Client: The target is a bacterial dinitrogenase iron-molybdenum cofactor biosynthesis domain-containing protein.

Target sequence: MKICVSAMGGSMEARVSERFGRAPYFVIVDSDDMGFVPVLNGAVSMQGGAGPEAVRQAAEHGAKVVLTGELGGNAKTAVEAAGITGVTGVSGAKTVREAVEEFLAKK

Starting minibinder sequence: SLDGVVFEAEEGLAMINFMKANVKDDPKLTAILDKFEERTKKEGKFSGYREMYDALKAESPLVARFLKDMVQNLREERRSGNLKKMVERLKRSQ

This is the structural model for those sequences.
């Protein structure tokens, strides 16, 4: 399955971004082989609607799960509407790899 | 330093086309990426990272950093023997 992680850089070794809609990157990880692609978050500089647009981008890449520190109210509504599981509370001290591995270990 | 990095044309084009999909609504950034796409096709290889980075940074520091991360990812995947898989993934993720 595809897991979207909000990130401060475009690699598995980048730190998690604690803010979803304003994260500079998403890293889309395939849990089957731990392959990934980095995605530029086009919504990062938007004056409004950054959260829902970030969710639309995650959905466009086939994400079923979002890992992040926090979701704003509009982003939370958007993940629910898209049928995406939003997992919050991920520390920005963790790398993308660590966040994904910990999530998978708890399933 | 990434300044001397070289990729095969197919590898460089996969990266550039993926970046173009990520900035598709910005004509100035698209024009810069088109320039380096055509250079890569003409030369049969991707080189000139610093020139590309500087051109992108003049329009968007965020997109320049995206290039830096992409080139670093491709180089690391080459070192680990996984470059072909990453190139195929980039082609499929548009």
């Amino acid at each position: 399955m595809k897991i979207c992680v909000s990130a401060m850089g475009g690699s598995m070794e980048a730190r998690v971004s604690e803010r979803f809609g304003r994260a500079p990157y998403f890293v889309i990880v395939d849990s089957d082989d731990m392959g990934f692609v980095p995605v530029l978050n086009g919504a990062v500089s938007m004056q409004g609607g950054a959260g829902p647009e970030a969710v639309r981008q995650a959905a466009e890449h086939g994400a079923k799960v979002v890992l992040t520190g926090e979701l704003g109210g509009n982003a939370k509504t958007a993940v629910e509407a898209a049928g995406i599981t939003g997992v919050t509370g991920v520390s920005g001290a963790k790398t993308v790899r660590e966040a994904v591995e910990e999530f998978l270990a708890k399933k | 330093s990434l300044d001397g990095v070289v990729f095969e044309a197919e590898e460089g084009l996969a990266m550039i086309n993926f970046m173009k999909a990520n900035v598709k609504d910005d004509p100035k950034l698209t024009a810069i990426l088109d320039k380096f796409e055509e250079r890569t096709k003409k030369e049969g290889k991707f080189s000139g990272y610093r020139e590309m980075y500087d051109a992108l940074k003049a329009e968007s520091p965020l997109v320049a950093r995206f290039l830096k991360d992409m080139v670093q990812n491709l180089r690391e995947e080459r070192r680990s023997g996984n470059l072909k898989k990453m190139v195929e993934r980039l082609k499929r993720s548009q």

Consultant: Every structure here, like every gain, loss or tie, is a computational estimate rather than a measurement.

Client: With the starting binder as the parent, how does changing its arginine 89 to tyrosine affect the favourability of binding?

Consultant: It is predicted to go down. Arg89, on helix 5, forms salt bridges with the target's Asp30 and Asp33 and lies against its Gly35, Phe36 and Val37. Tyrosine hydrogen-bonds to both aspartates but loses touch with Phe36 and Val37. A neutral hydroxyl is probably a poor replacement for a positive charge beside two acids.

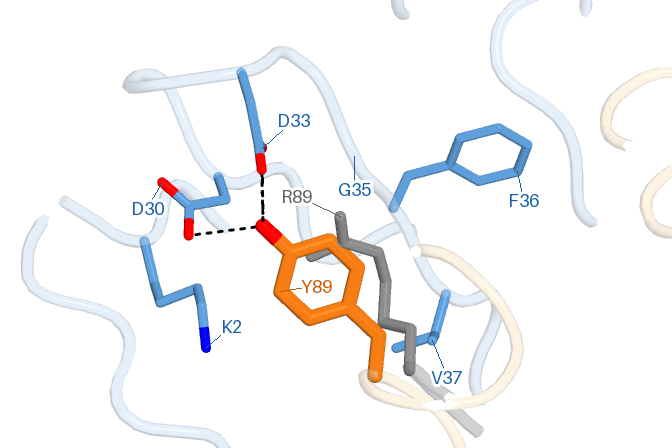
Arginine 89 to tyrosine, with the old side chain gray, the new one orange and target residues, including Asp30 and Asp33, blue. These views use one predicted model apiece and draw its polar contacts as dashes; the text goes by what most predictions agree on, which may be fewer bonds.

Client: Does binding survive arginine 89 to glutamate intact?

Consultant: No, predicted binding weakens sharply. Glutamate finds a salt bridge with the target's Lys2 but gives up all of arginine's contacts. Its negative charge is likely repelled by the target's Asp30 and Asp33.

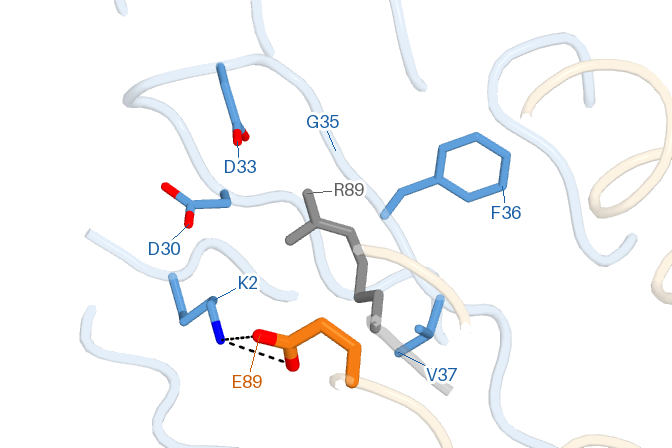
Arginine 89 to glutamate, with target residues Lys2, Asp30 and Asp33.

Client: Pick the word for binding after leucine 62 to lysine: stronger or weaker?

Consultant: Neither; it is predicted to be about equal. On helix 4, lysine rests against the target's Leu40 as leucine does, presumably using the hydrocarbon stretch of its side chain. The binder's Phe66 loses contact with the target's Val39 at no evident cost. A tie leaves the parent unchanged.

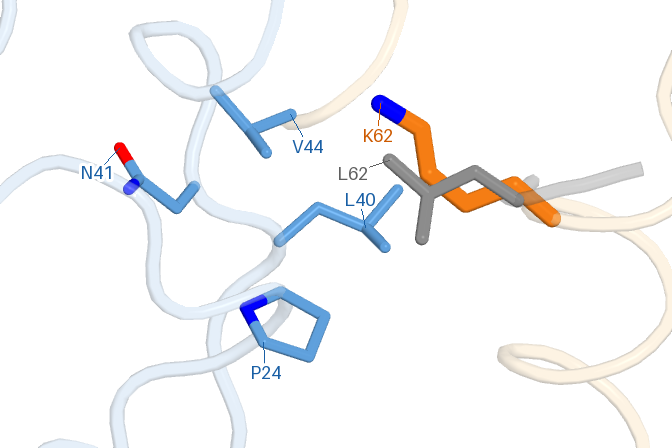
Leucine 62 to lysine, near the target's Pro24, Leu40 and Val44.

Client: Does the design with arginine 89 to phenylalanine lose or gain affinity relative to the parent?

Consultant: It loses a great deal of predicted affinity. The ring touches the target's Lys2, Ile28 and Asp30 as well as Gly35, Phe36 and Val37, but both salt bridges disappear. Broader packing apparently cannot pay for leaving the aspartates without a polar partner, which may also explain why tyrosine, with its hydroxyl, suffers less.

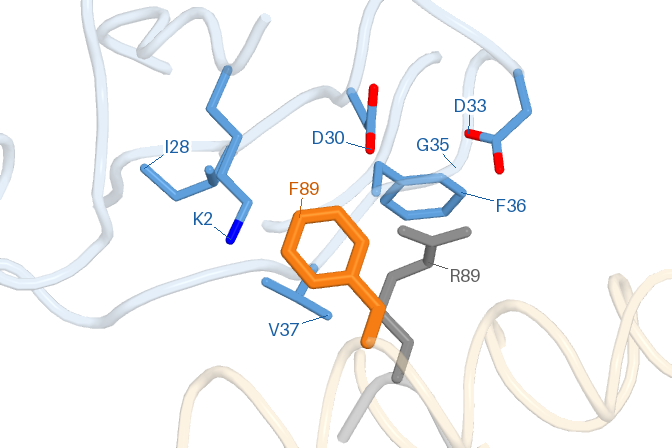
Arginine 89 to phenylalanine, among target residues Ile28, Asp30, Asp33 and Phe36.

Client: What does phenylalanine 66 to aspartate do to the favourability of binding?

Consultant: It falls steeply in the prediction. Phe66, on helix 4, nestles against the target's Tyr25, Pro38, Val39 and Leu40, and its backbone hydrogen-bonds to Tyr25. The aspartate design cannot be placed reliably on the target, so its contacts are unknown. A short, charged side chain is plausibly a bad match for this largely nonpolar patch.

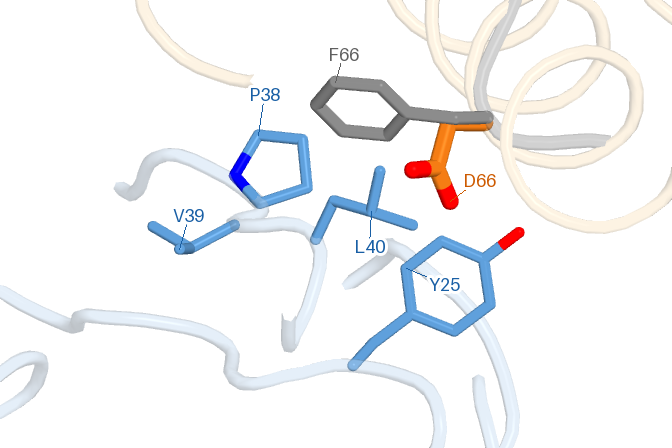
Phenylalanine 66 to aspartate, laid onto the parent's pose beside the target's Tyr25, Pro38, Val39 and Leu40.

Client: Does binding hold up after leucine 62 to valine?

Consultant: Yes, it is predicted to stay about the same. The shorter valine only grazes the target's Leu40 and Tyr25, while the binder's Phe18 picks up contact with the target's Pro38. Close packing from position 62 therefore seems dispensable. The parent keeps leucine.

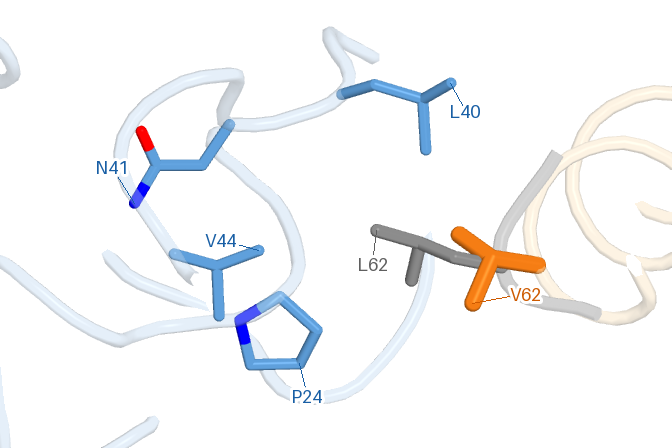
Leucine 62 to valine, near the target's Pro24, Leu40 and Asn41.

Client: Is binding stronger or weaker with methionine 86 to phenylalanine?

Consultant: Stronger, by prediction. Both side chains reach from helix 5 to the target's Phe36, but a rigid aromatic ring may fit against it better than flexible methionine. The gain could also come from elsewhere: the binder's Phe18 now meets the target's Pro38, and the binder's Lys85 forms a salt bridge with the target's Asp33. This design becomes the parent.

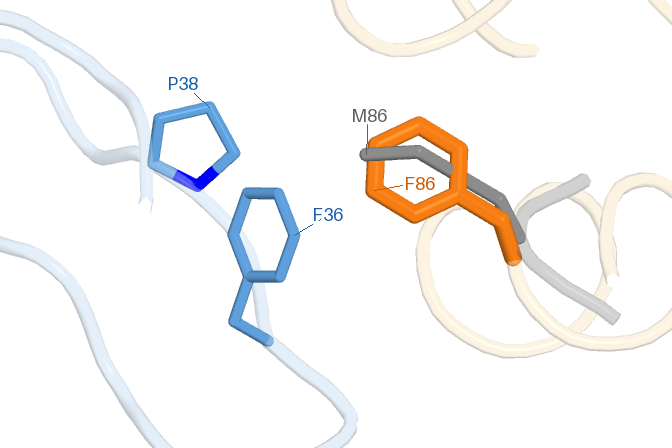
Methionine 86 to phenylalanine, with the target's Phe36 and Pro38.

Client: Could you tell me whether serine 93 to asparagine loses or gains affinity against this new parent?

Consultant: Neither gain nor loss is expected. Near the end of helix 5, either small polar residue sits against the target's Val37. The binder's Lys85 loses its salt bridge and its Leu90 slips off Val37, with little apparent consequence. Ser93 stays.

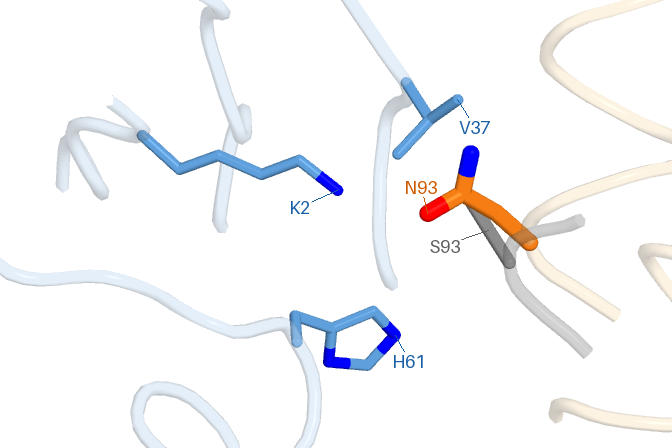
Serine 93 to asparagine, with the target's Lys2, Val37 and His61.

Client: How does the favourability of binding respond to lysine 85 to arginine?

Consultant: As computed, it is essentially unaffected. Arginine keeps the positive charge on helix 5 but makes no lasting contact, so the bridge to the target's Asp33 goes. That bridge seems to add little, perhaps because the binder's Arg89 already engages the same aspartate. Lys85 stays.

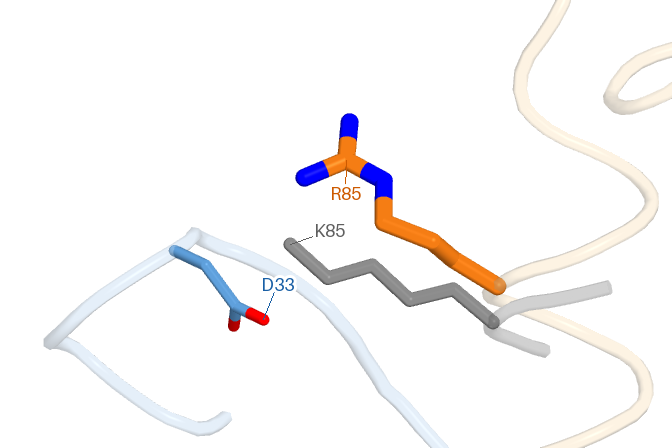
Lysine 85 to arginine, with the target's Asp33.

Client: Does binding come through arginine 89 to valine intact?

Consultant: No, modelled binding is much weaker. Valine retains only the contact with the target's Val37, and the binder's Asn22 and Leu62 also lose contacts, with the target's Leu40 and Tyr25 respectively. Valine presumably lacks both the reach and the charge to serve the aspartates.

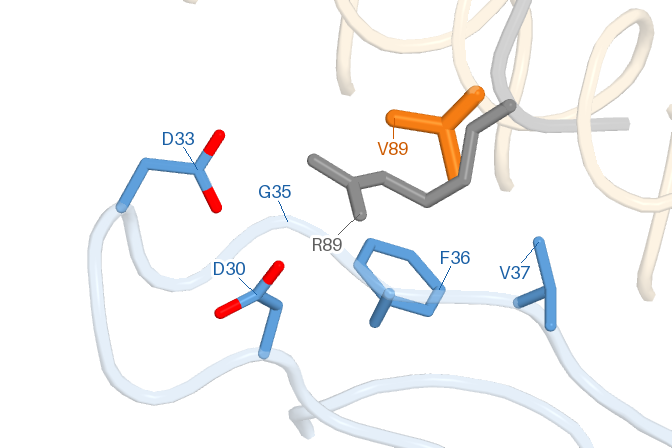
Arginine 89 to valine, with the target's Asp30, Asp33 and Val37.

Client: Which describes binding with leucine 90 to phenylalanine, stronger or weaker?

Consultant: Neither; the predictions are about level. Leu90, on helix 5, leans on the target's Val37, whereas the larger ring merely brushes it. The binder's Phe18, Leu62 and Phe66 also shed contacts, so the contacts alone do not explain the tie. The parent keeps Leu90.

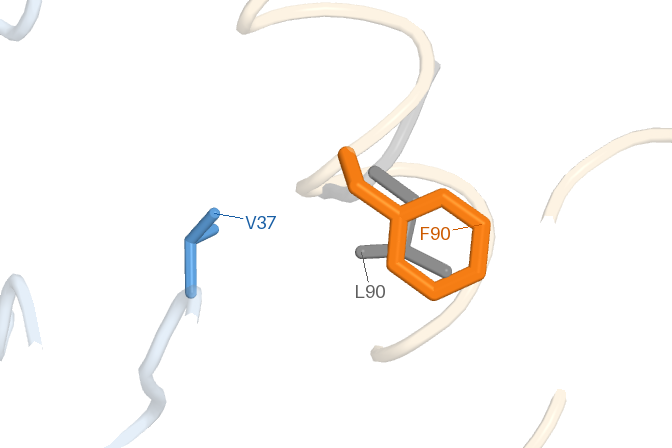
Leucine 90 to phenylalanine, beside the target's Val37.

Client: Is affinity lost or gained with phenylalanine 66 to tryptophan?

Consultant: Predicted affinity is gained. Tryptophan preserves the packing against the target's Tyr25, Val39 and Leu40, and it hydrogen-bonds to the backbone of the target's Pro38. Its ring NH is a donor that phenylalanine lacks. That bond and the larger ring probably outweigh the losses, which include this position's backbone bond to Tyr25 and the salt bridge from the binder's Lys85. The parent now carries both Trp66 and Phe86.

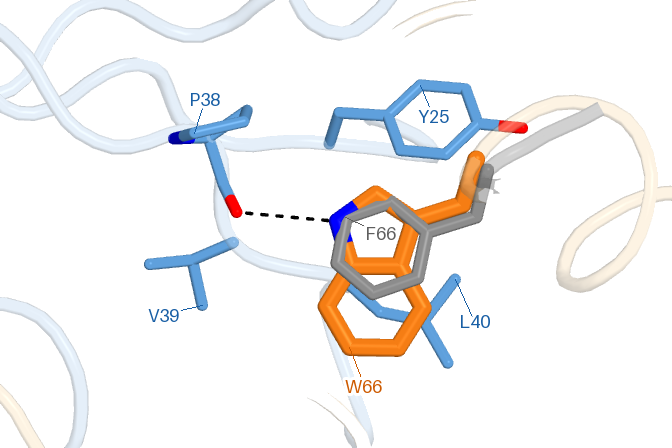
Phenylalanine 66 to tryptophan, among the target's Tyr25, Pro38, Val39 and Leu40.

Client: How is the favourability of binding affected by leucine 74 to methionine?

Consultant: It is predicted to be about unchanged. Neither residue at this helix 4 position makes a persistent contact with the target, so exchanging similar nonpolar side chains likely leaves the interface alone. The substitution is not kept.

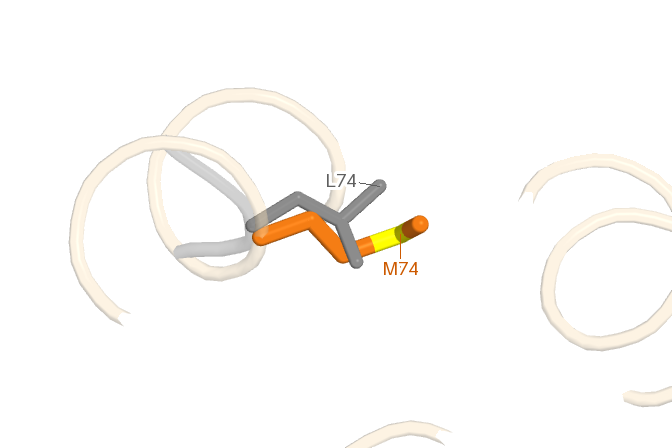
Leucine 74 to methionine, with no target residue close enough to be drawn.

Client: Does binding survive asparagine 22 to leucine intact?

Consultant: No, it is expected to weaken. Asn22, on helix 1, touches the target's Leu40 and hydrogen-bonds to its backbone. Leucine settles against the target's Val39 instead. It is similar in size but has no polar side-chain group, so the missing bond is the likely cost.

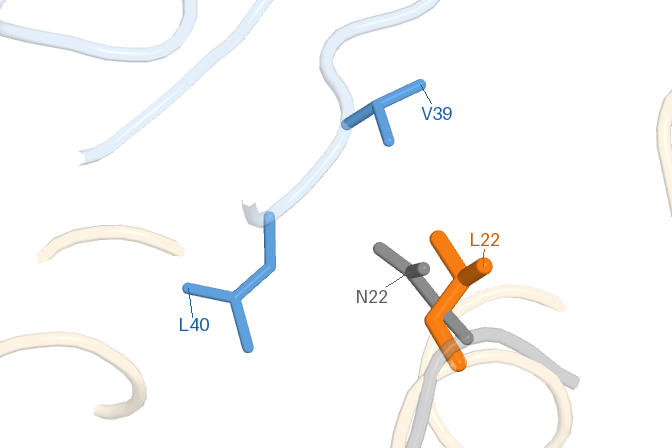
Asparagine 22 to leucine, with the target's Val39 and Leu40.

Client: And with asparagine 22 to threonine, is binding stronger or weaker?

Consultant: Weaker, in the prediction. Threonine still touches the target's Leu40 but makes no bond to its backbone, and the binder's Phe18 and Leu90 lose contact with the target's Pro38 and Val37 respectively. Polarity alone seems insufficient, since threonine's hydroxyl may not reach as far as asparagine's amide.

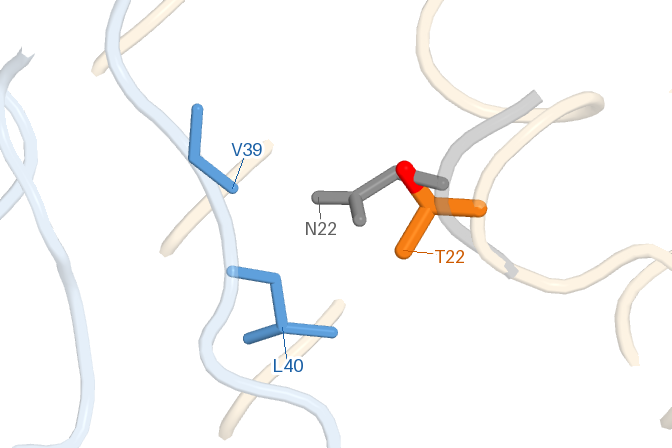
Asparagine 22 to threonine, with the target's Val39 and Leu40.

Client: Does the design with aspartate 69 to glutamine lose or gain affinity relative to the parent?

Consultant: It loses heavily in computed affinity. Both residues, on helix 4, touch Gly10 in a target loop and hydrogen-bond to its backbone. Nearby, the binder's Leu62 and Arg65 lose contacts with the target's Tyr25, while the binder's Trp66 gains a backbone bond to it. These shifts do not clearly explain so large a drop; aspartate's charge or shorter length may matter.

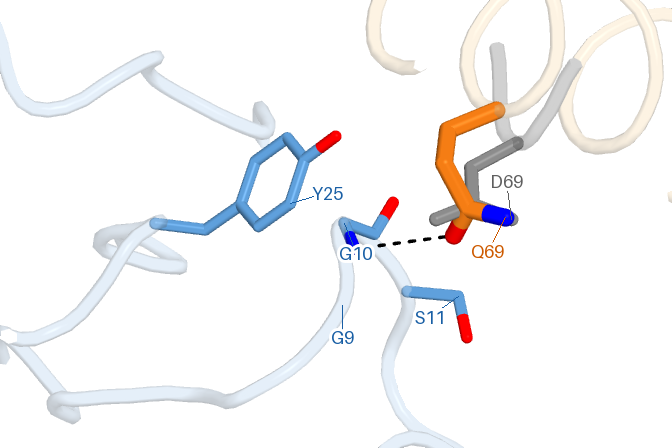
Aspartate 69 to glutamine, with the target's Gly9, Gly10, Ser11 and Tyr25.

Client: What happens to the favourability of binding with phenylalanine 86 to alanine?

Consultant: It is modelled as about the same. Alanine no longer reaches the target's Phe36, and other contacts fade, including the bridge between the binder's Arg89 and the target's Asp30. The contacts do not account for this tolerance. It cautions against crediting the earlier gain at position 86 to ring packing alone, since removing methionine may have contributed. The parent keeps Phe86.

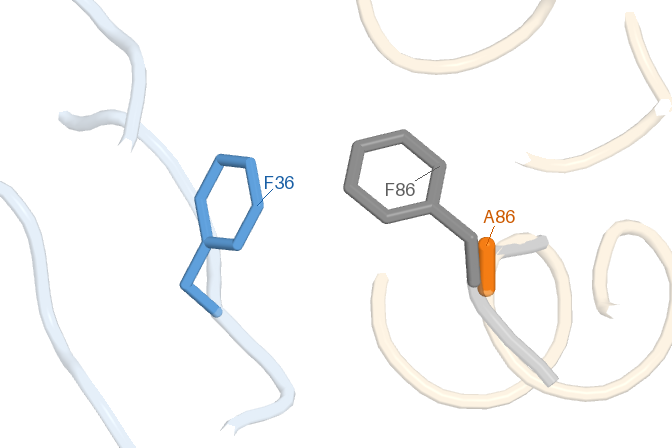
Phenylalanine 86 to alanine, beside the target's Phe36.

Client: Which design comes out best overall?

Consultant: The one combining methionine 86 to phenylalanine with phenylalanine 66 to tryptophan. It is predicted to bind far better than the starting design, and its interface is modelled with confidence.

Final sequence: SLDGVVFEAEEGLAMINFMKANVKDDPKLTAILDKFEERTKKEGKFSGYREMYDALKAESPLVARWLKDMVQNLREERRSGNLKKFVERLKRSQ

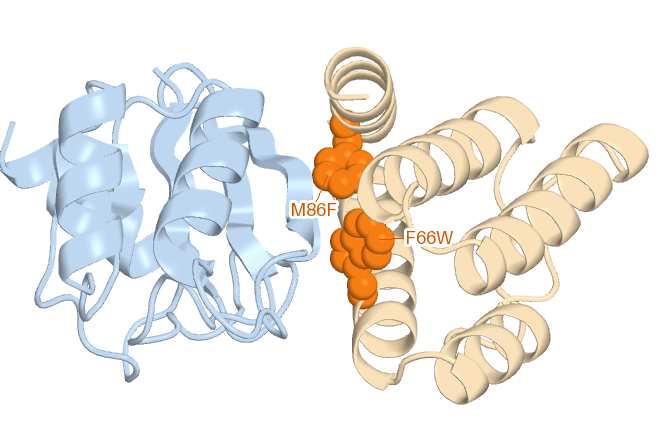
The whole final complex, with the target pale blue, the binder pale orange and the binder's Trp66 and Phe86 as orange spheres.

Client: So what does this target want from a binder?

Consultant: The predictions favour a binder that covers the target's strand from Gly35 to Leu40 with nonpolar side chains while meeting nearby backbone groups and acids with well-placed polar ones. At binder position 66 they favour a large aromatic residue, especially tryptophan, which both packs and donates a hydrogen bond. At 89 they favour arginine, long and positive, facing the target's Asp30 and Asp33. They also favour asparagine at 22 and aspartate at 69, bonded to the target's backbone at Leu40 and Gly10 respectively.

At binder position 86, phenylalanine is preferred to methionine, although alanine does about as well once Trp66 is present. Positions 62, 74, 85, 90 and 93 tolerate the substitutions tried, while the binder's Phe18, Met70 and Asn73 touch the target but remain untested. The predictions argue against aspartate at 66, a neutral or acidic residue at 89, glutamine at 69, and side chains at 22 that give up the backbone bond.